# Sequence variants of a minibinder against an isochorismatase-like protein

The target was an isochorismatase-like domain-containing protein from Pseudomonadota.

Target sequence: MPHADERELSKQVPDAFCGSFLEMWLRSDGIRQIVIVGVVTNNSIESTARSGGNLGFEVVVAHDACFTFDQKDFFGTPRSAEDVHAMSLANVHGEYATVLSTAQVLQHAAAQ

Starting binder sequence: MVKEFIEEIKKYYGDEDVIELIEKITSLPEDSELNFAAIFVQDEIIKEDGTKEYRLLVRKFKN

Backbone model:
């Protein structure tokens, strides 16, 4: 059954594309550009951006519409949400996605 | 429909950090000739039976 809300999907992994109908659903309407927002930057956002880029979509991540939390790194060092966020965005920018602000996304959309 | 999309996001986060994100999403166009999708991705929710669920909400903007 579809989700209770229109256009809602659920899955068992952070990557929105892996094991889901998302790719097919987007391509069926000729969608080539996607804008990813949400939580958290260094998990579901980063995973989905990497996957979308590998699948050939023009991926945009709106950095001011994503967030994460303070957390410890692998070695137990506390890292601020800001640092975690910035590093995650750097990991995807260029190779998998284009990181823009929400304002830049609206400008990009309007230029078409 | 954008308002309905935002109300669903609020159900998952329900705090101050999410309000700023929602406001930025609501500035996205609803009825453009653009072919793109806004994809809201959420990290895991651990359900009462201990299973994990990841949600995404997708808003297509028509061509």

All structures and binding effects described here came from computation rather than measurement.

1. The first variant combined four binder mutations: Val18Lys and Lys24Met in helix 2, and Tyr54Asp and Arg55Leu in strand 2. Val18 had grazed target Phe67, Lys24 had no lasting contact, Tyr54 lay along target Lys11 to Pro14, and Arg55 formed a salt bridge with target Glu8. Predicted binding was essentially unchanged, and the parent sequence was kept. Lys18 hydrogen-bonded to the backbone of target Cys66, while Asp54 touched only Lys11 and the salt bridge disappeared, so gains may have offset losses.

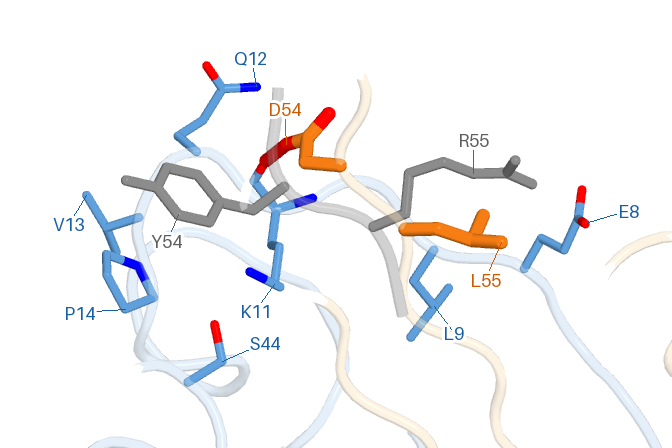
Tyr54Asp and Arg55Leu near target Glu8 and Lys11 to Pro14, with old side chains gray, new ones orange and target residues blue. Each close-up shows one of several predicted models, with close polar atoms joined by dashes; a bond that most other predictions lack is treated as absent in the text.

2. Arg55Ile alone replaced the strand 2 partner of target Glu8. This variant was a poorer predicted binder and was discarded. It could not be placed reliably on the target. Losing the charge pair may have mattered, although the first variant had tolerated leucine here amid other mutations.

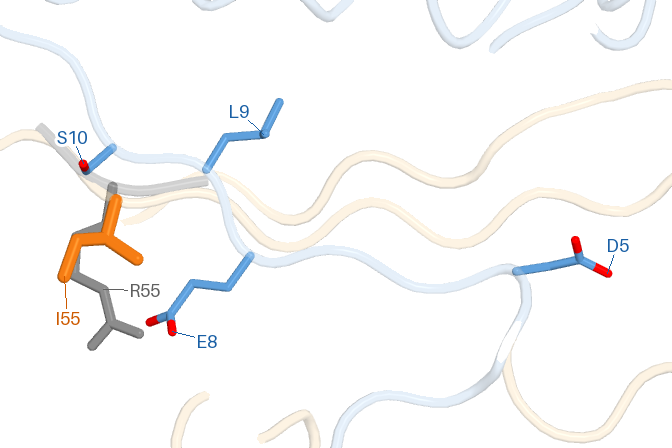
Arg55Ile near target Glu8, Leu9 and Ser10.

3. Phe40Ile changed a strand 1 residue resting against target Val37 and Gly38. The result, a better predicted binder, became the parent sequence. Ile40 retained only the Val37 contact, while the binder's N-terminus reached target Glu6 and Arg7. The β-branched isoleucine may have favored the strand conformation.

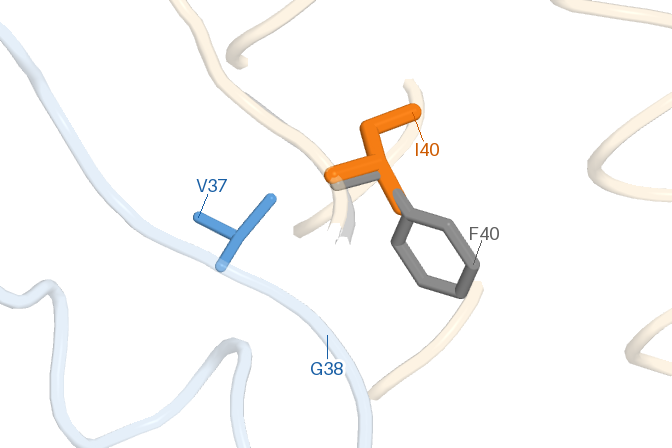
Phe40Ile beside target Val37 and Gly38.

4. Gln42Glu put a negative charge in strand 1, where glutamine had touched target Val39. It gave a much poorer predicted binder and was dropped. No dependable complex emerged, possibly because a carboxylate is costly to bury against this largely nonpolar target strand.

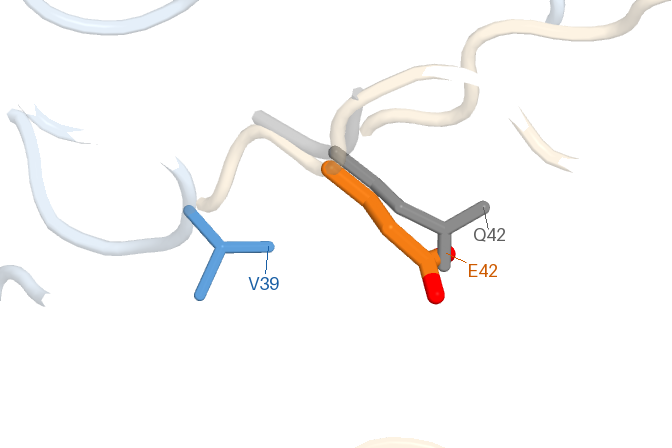
Gln42Glu beside target Val39.

5. Glu33Thr, Val41Asp, Asp43Thr and Val58Asn were introduced together. Loop residue Glu33 had touched target Gln112. In strand 1, Val41 met target Ser44 and Ile45, and Asp43 hydrogen-bonded to target Asn43 and Ser44. In strand 2, Val58 contacted target Leu22 and Trp25. The combination was a far poorer predicted binder and was rejected. Its binding mode was unresolved. Making two hydrophobic strand residues polar was a plausible cause, but no mutation was isolated.

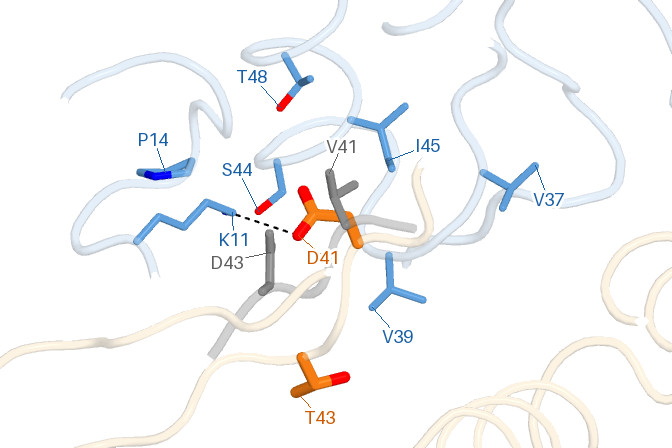
Val41Asp and Asp43Thr near target Val37, Val39, Ser44 and Ile45.

6. Val2Lys altered a helix 1 contact with target Glu6, and Glu30Val a loop residue that brushed target Met1 and Pro2. The variant was neither a better nor a poorer predicted binder, so the parent sequence stood. Lys2 only skimmed Glu6, without a salt bridge, and Val30 found no consistent partner, suggesting that both were peripheral.

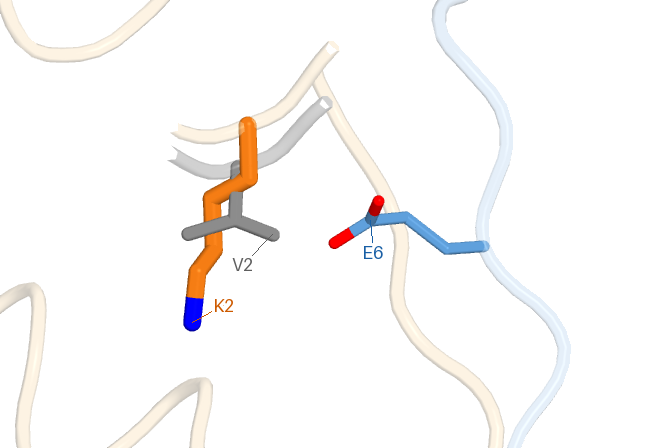
Val2Lys beside target Glu6.

7. Leu21Asn in helix 2 was paired with Phe36Tyr in the loop before strand 1. Leu21 had contacted target Asp64, Ala65 and Thr102, and Phe36 target Gln33 and Val35. Together they made a better predicted binder, and both were carried forward. Each kept its neighbors, and Asn21 added a hydrogen bond to the Asp64 backbone. An amide may suit this partly polar patch, though tyrosine could equally have contributed.

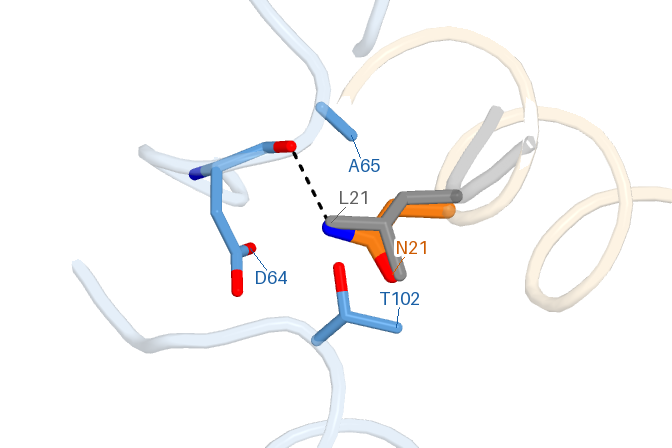
Leu21Asn among target Asp64, Ala65 and Thr102.

8. Gln42Leu placed a hydrophobic side chain at the strand 1 position touching target Val39. This was a better predicted binder and became the parent sequence. Leu42 nestled among target Ile36, Ser44, Ile45 and Thr48, and took over the backbone hydrogen bonds to target Val37 and Val39 first made by binder Val41. The strand had apparently slipped by one residue, letting leucine fill a pocket that would poorly accommodate glutamate.

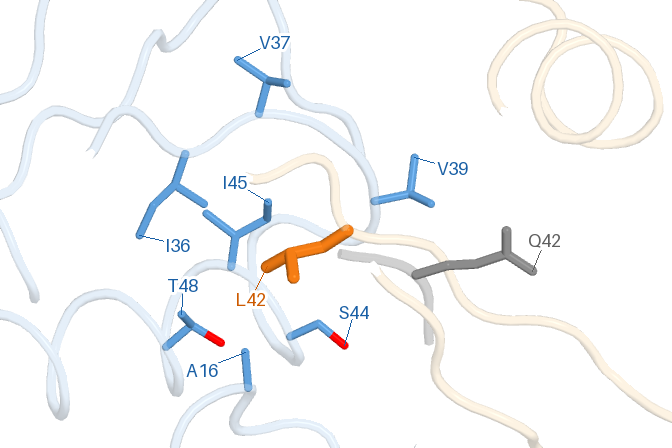
Gln42Leu among target Ile36, Val37, Val39, Ser44, Ile45 and Thr48.

9. Leu34Val shortened a loop side chain lying against target Ala109. An equivalent predicted binder resulted, and leucine was retained. Val34 still reached Ala109, so a smaller aliphatic group seemed sufficient.

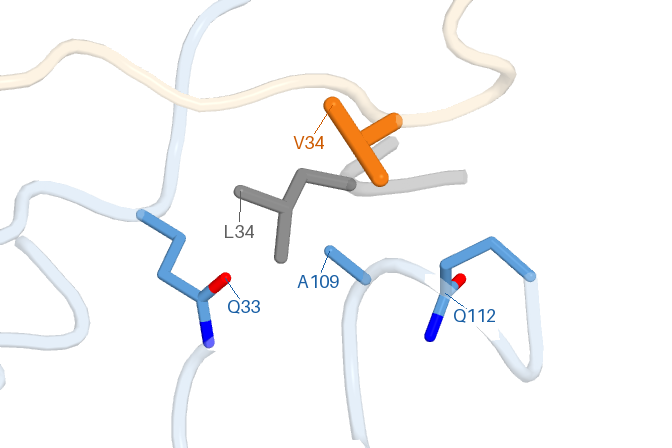
Leu34Val near target Gln33, Ala109 and Gln112.

10. Arg55Glu reversed the charge of the strand 2 residue that paired with target Glu8 and touched target Ser10. The variant was set aside as a poorer predicted binder. Glu55 sat close to Glu8, probably turning an attraction into a repulsion.

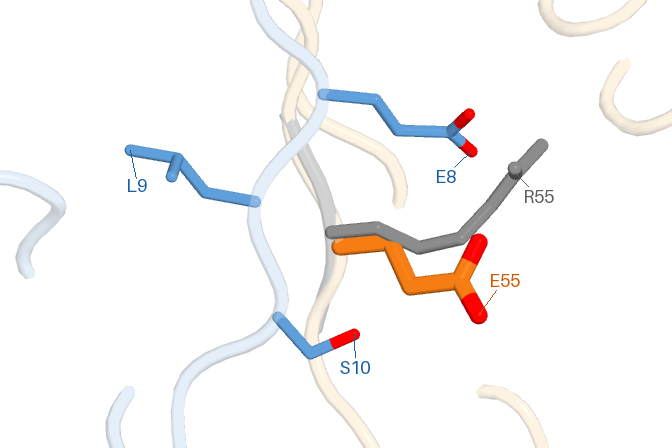
Arg55Glu near target Glu8 and Ser10.

11. Leu42Ile changed the branching of the strand 1 side chain held by target Ile36, Ser44, Ile45 and Thr48. Predicted binding stayed level, and the parent sequence remained. Isoleucine reproduced these contacts and the backbone pairing, suggesting that the pocket accepted either shape.

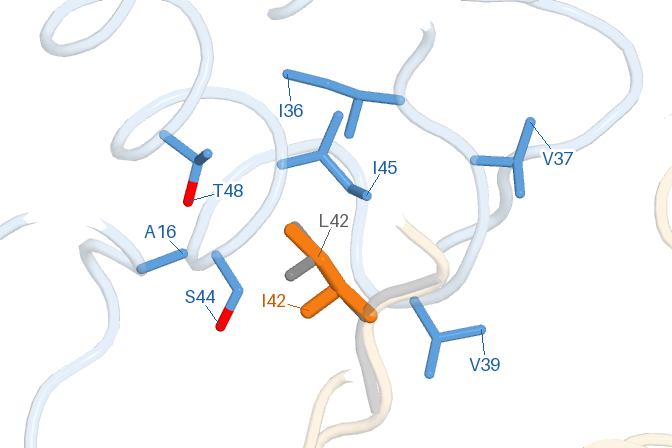
Leu42Ile among target Ile36, Ser44, Ile45 and Thr48.

12. Lys60Glu reversed a charge in strand 2. Lys60 had formed a salt bridge with target Asp29 and touched target Asp5, Leu26 and Ile31. The mutation yielded a better predicted binder and was adopted. Glu60 kept a backbone bond to Asp5 and gained a hydrogen bond to target Trp25, but lay near the like-charged Asp29. Binder Glu33 and Tyr36 also gained contacts. These additions may have compensated, although they did not clearly explain the improvement.

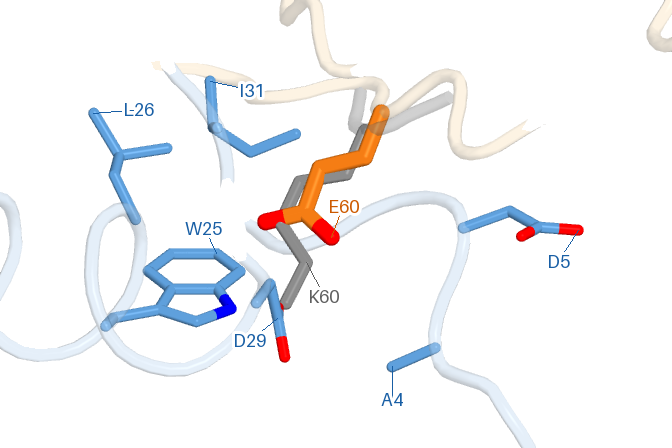
Lys60Glu near target Asp5, Trp25, Asp29 and Ile31.

13. Leu34Phe enlarged the loop residue beside target Ala109. A poorer predicted binder resulted, so leucine stayed. Phe34 additionally reached target Val35 and Val105, but binder Tyr36 lost its backbone hydrogen bonds to target Arg32 and Gln33. The ring probably displaced the loop in a way that valine had not.

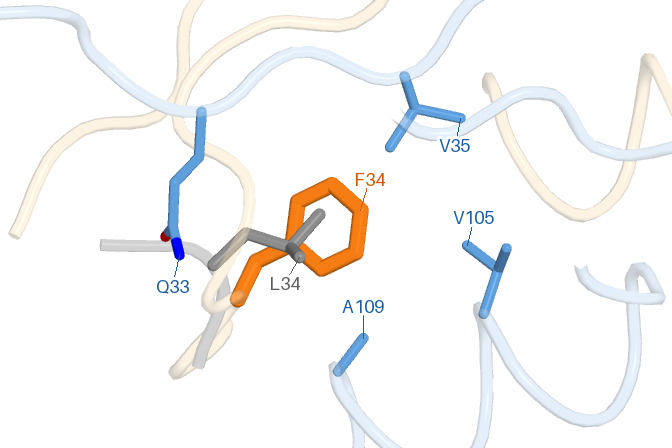
Leu34Phe near target Val35, Val105 and Ala109.

14. Val2Ile, Glu33Leu, Glu53Asp and Leu57Val were tested jointly. Val2 in helix 1 had grazed target Glu6, and loop residue Glu33 lay along target Ala109 to Ala111. In strand 2, Glu53 touched target Ser10, and Leu57 brushed target Arg7 and Glu8. All four were carried forward, as the variant was a better predicted binder. Ile2 gained a backbone hydrogen bond to Glu6, Leu33 rested against Ala109 and Ala111, and Val57 met Glu8 more fully, while Asp53 merely skirted target Lys11. Closer packing may have helped, but the individual contributions were unknown.

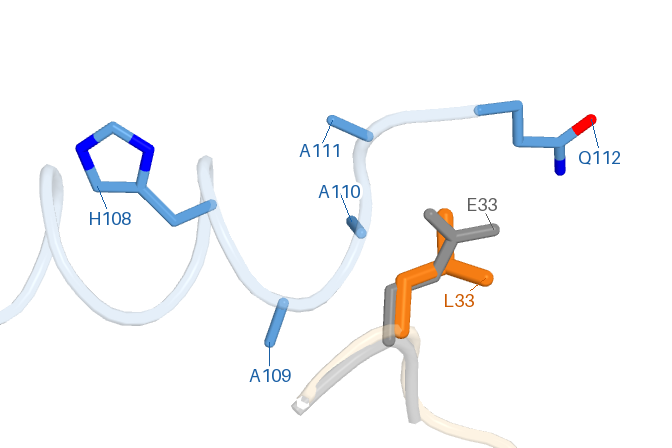
Glu33Leu beside target His108 to Gln112.

15. Tyr54Asp, this time alone, removed the strand 2 ring covering target Lys11 to Pro14. It was a poorer predicted binder and was not kept. Asp54 preserved the backbone pairing and formed a salt bridge with Lys11, but no longer reached Gln12, Val13 or Pro14. One charge pair seemingly could not replace broad aromatic packing, a cost that accompanying mutations may have masked in the first variant.

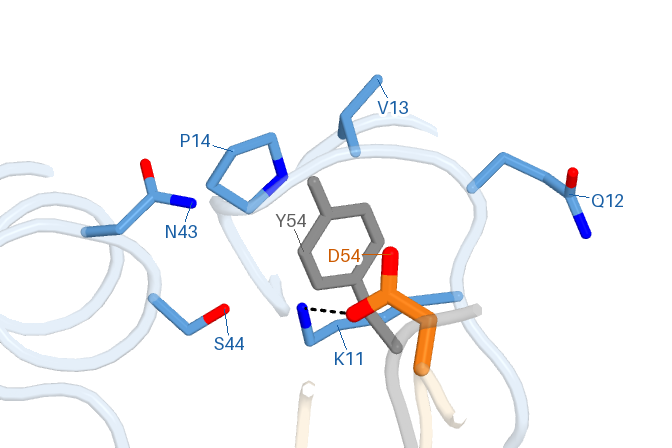
Tyr54Asp beside target Lys11 to Pro14.

16. Lys52Glu reversed the charge of a strand 2 residue in marginal contact with target Asn43. This gave a poorer predicted binder, and lysine was retained. Glu52 had no persistent partner, and so small a contact change left the result unexplained.

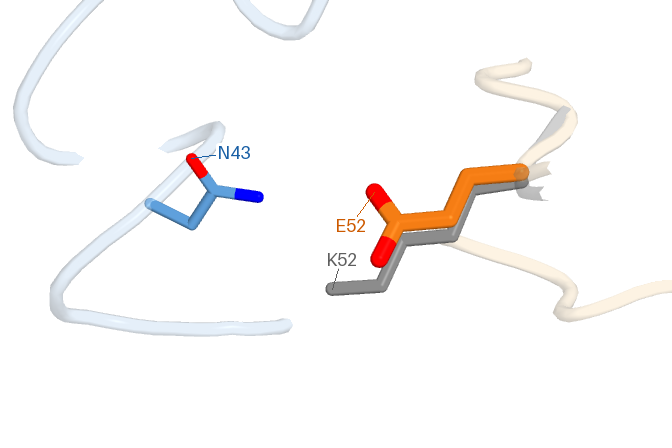
Lys52Glu near target Asn43.

The best design was variant 14, a far better predicted binder than the starting sequence, with a confidently modelled interface. It carried Val2Ile, Leu21Asn, Glu33Leu, Phe36Tyr, Phe40Ile, Gln42Leu, Glu53Asp, Leu57Val and Lys60Glu.

Final binder sequence: MIKEFIEEIKKYYGDEDVIENIEKITSLPEDSLLNYAAIIVLDEIIKEDGTKDYRLVVREFKN

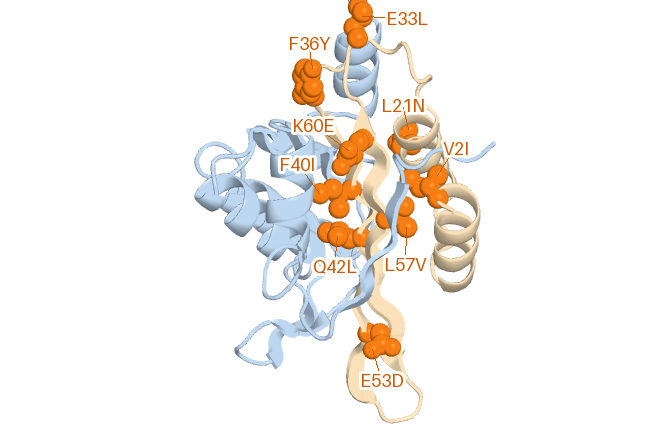
The final complex, with the target pale blue, the binder pale orange and side chains that differ from the start as orange spheres.

Overall, the predictions favored a binder that paired two strands with the target's backbone, one along target Gln33 to Val39 and the other along target Asp5 to Lys11. In the first, they favored isoleucine at binder position 40 and leucine or isoleucine at 42, facing target Ile36 and Ile45. In the second, they favored tyrosine at 54 over target Lys11 to Pro14, arginine at 55, and glutamate over lysine at 60. Binder helix 2 supported these strands through nonpolar contacts with target Val37, Phe67 and Val105 and a hydrogen bond from Asn21, while position 34 suited leucine or valine. The predictions disfavored acidic residues at binder positions 42, 52, 54 and 55, isoleucine at 55, phenylalanine at 34 and, less certainly, polar replacements for Val41 and Val58.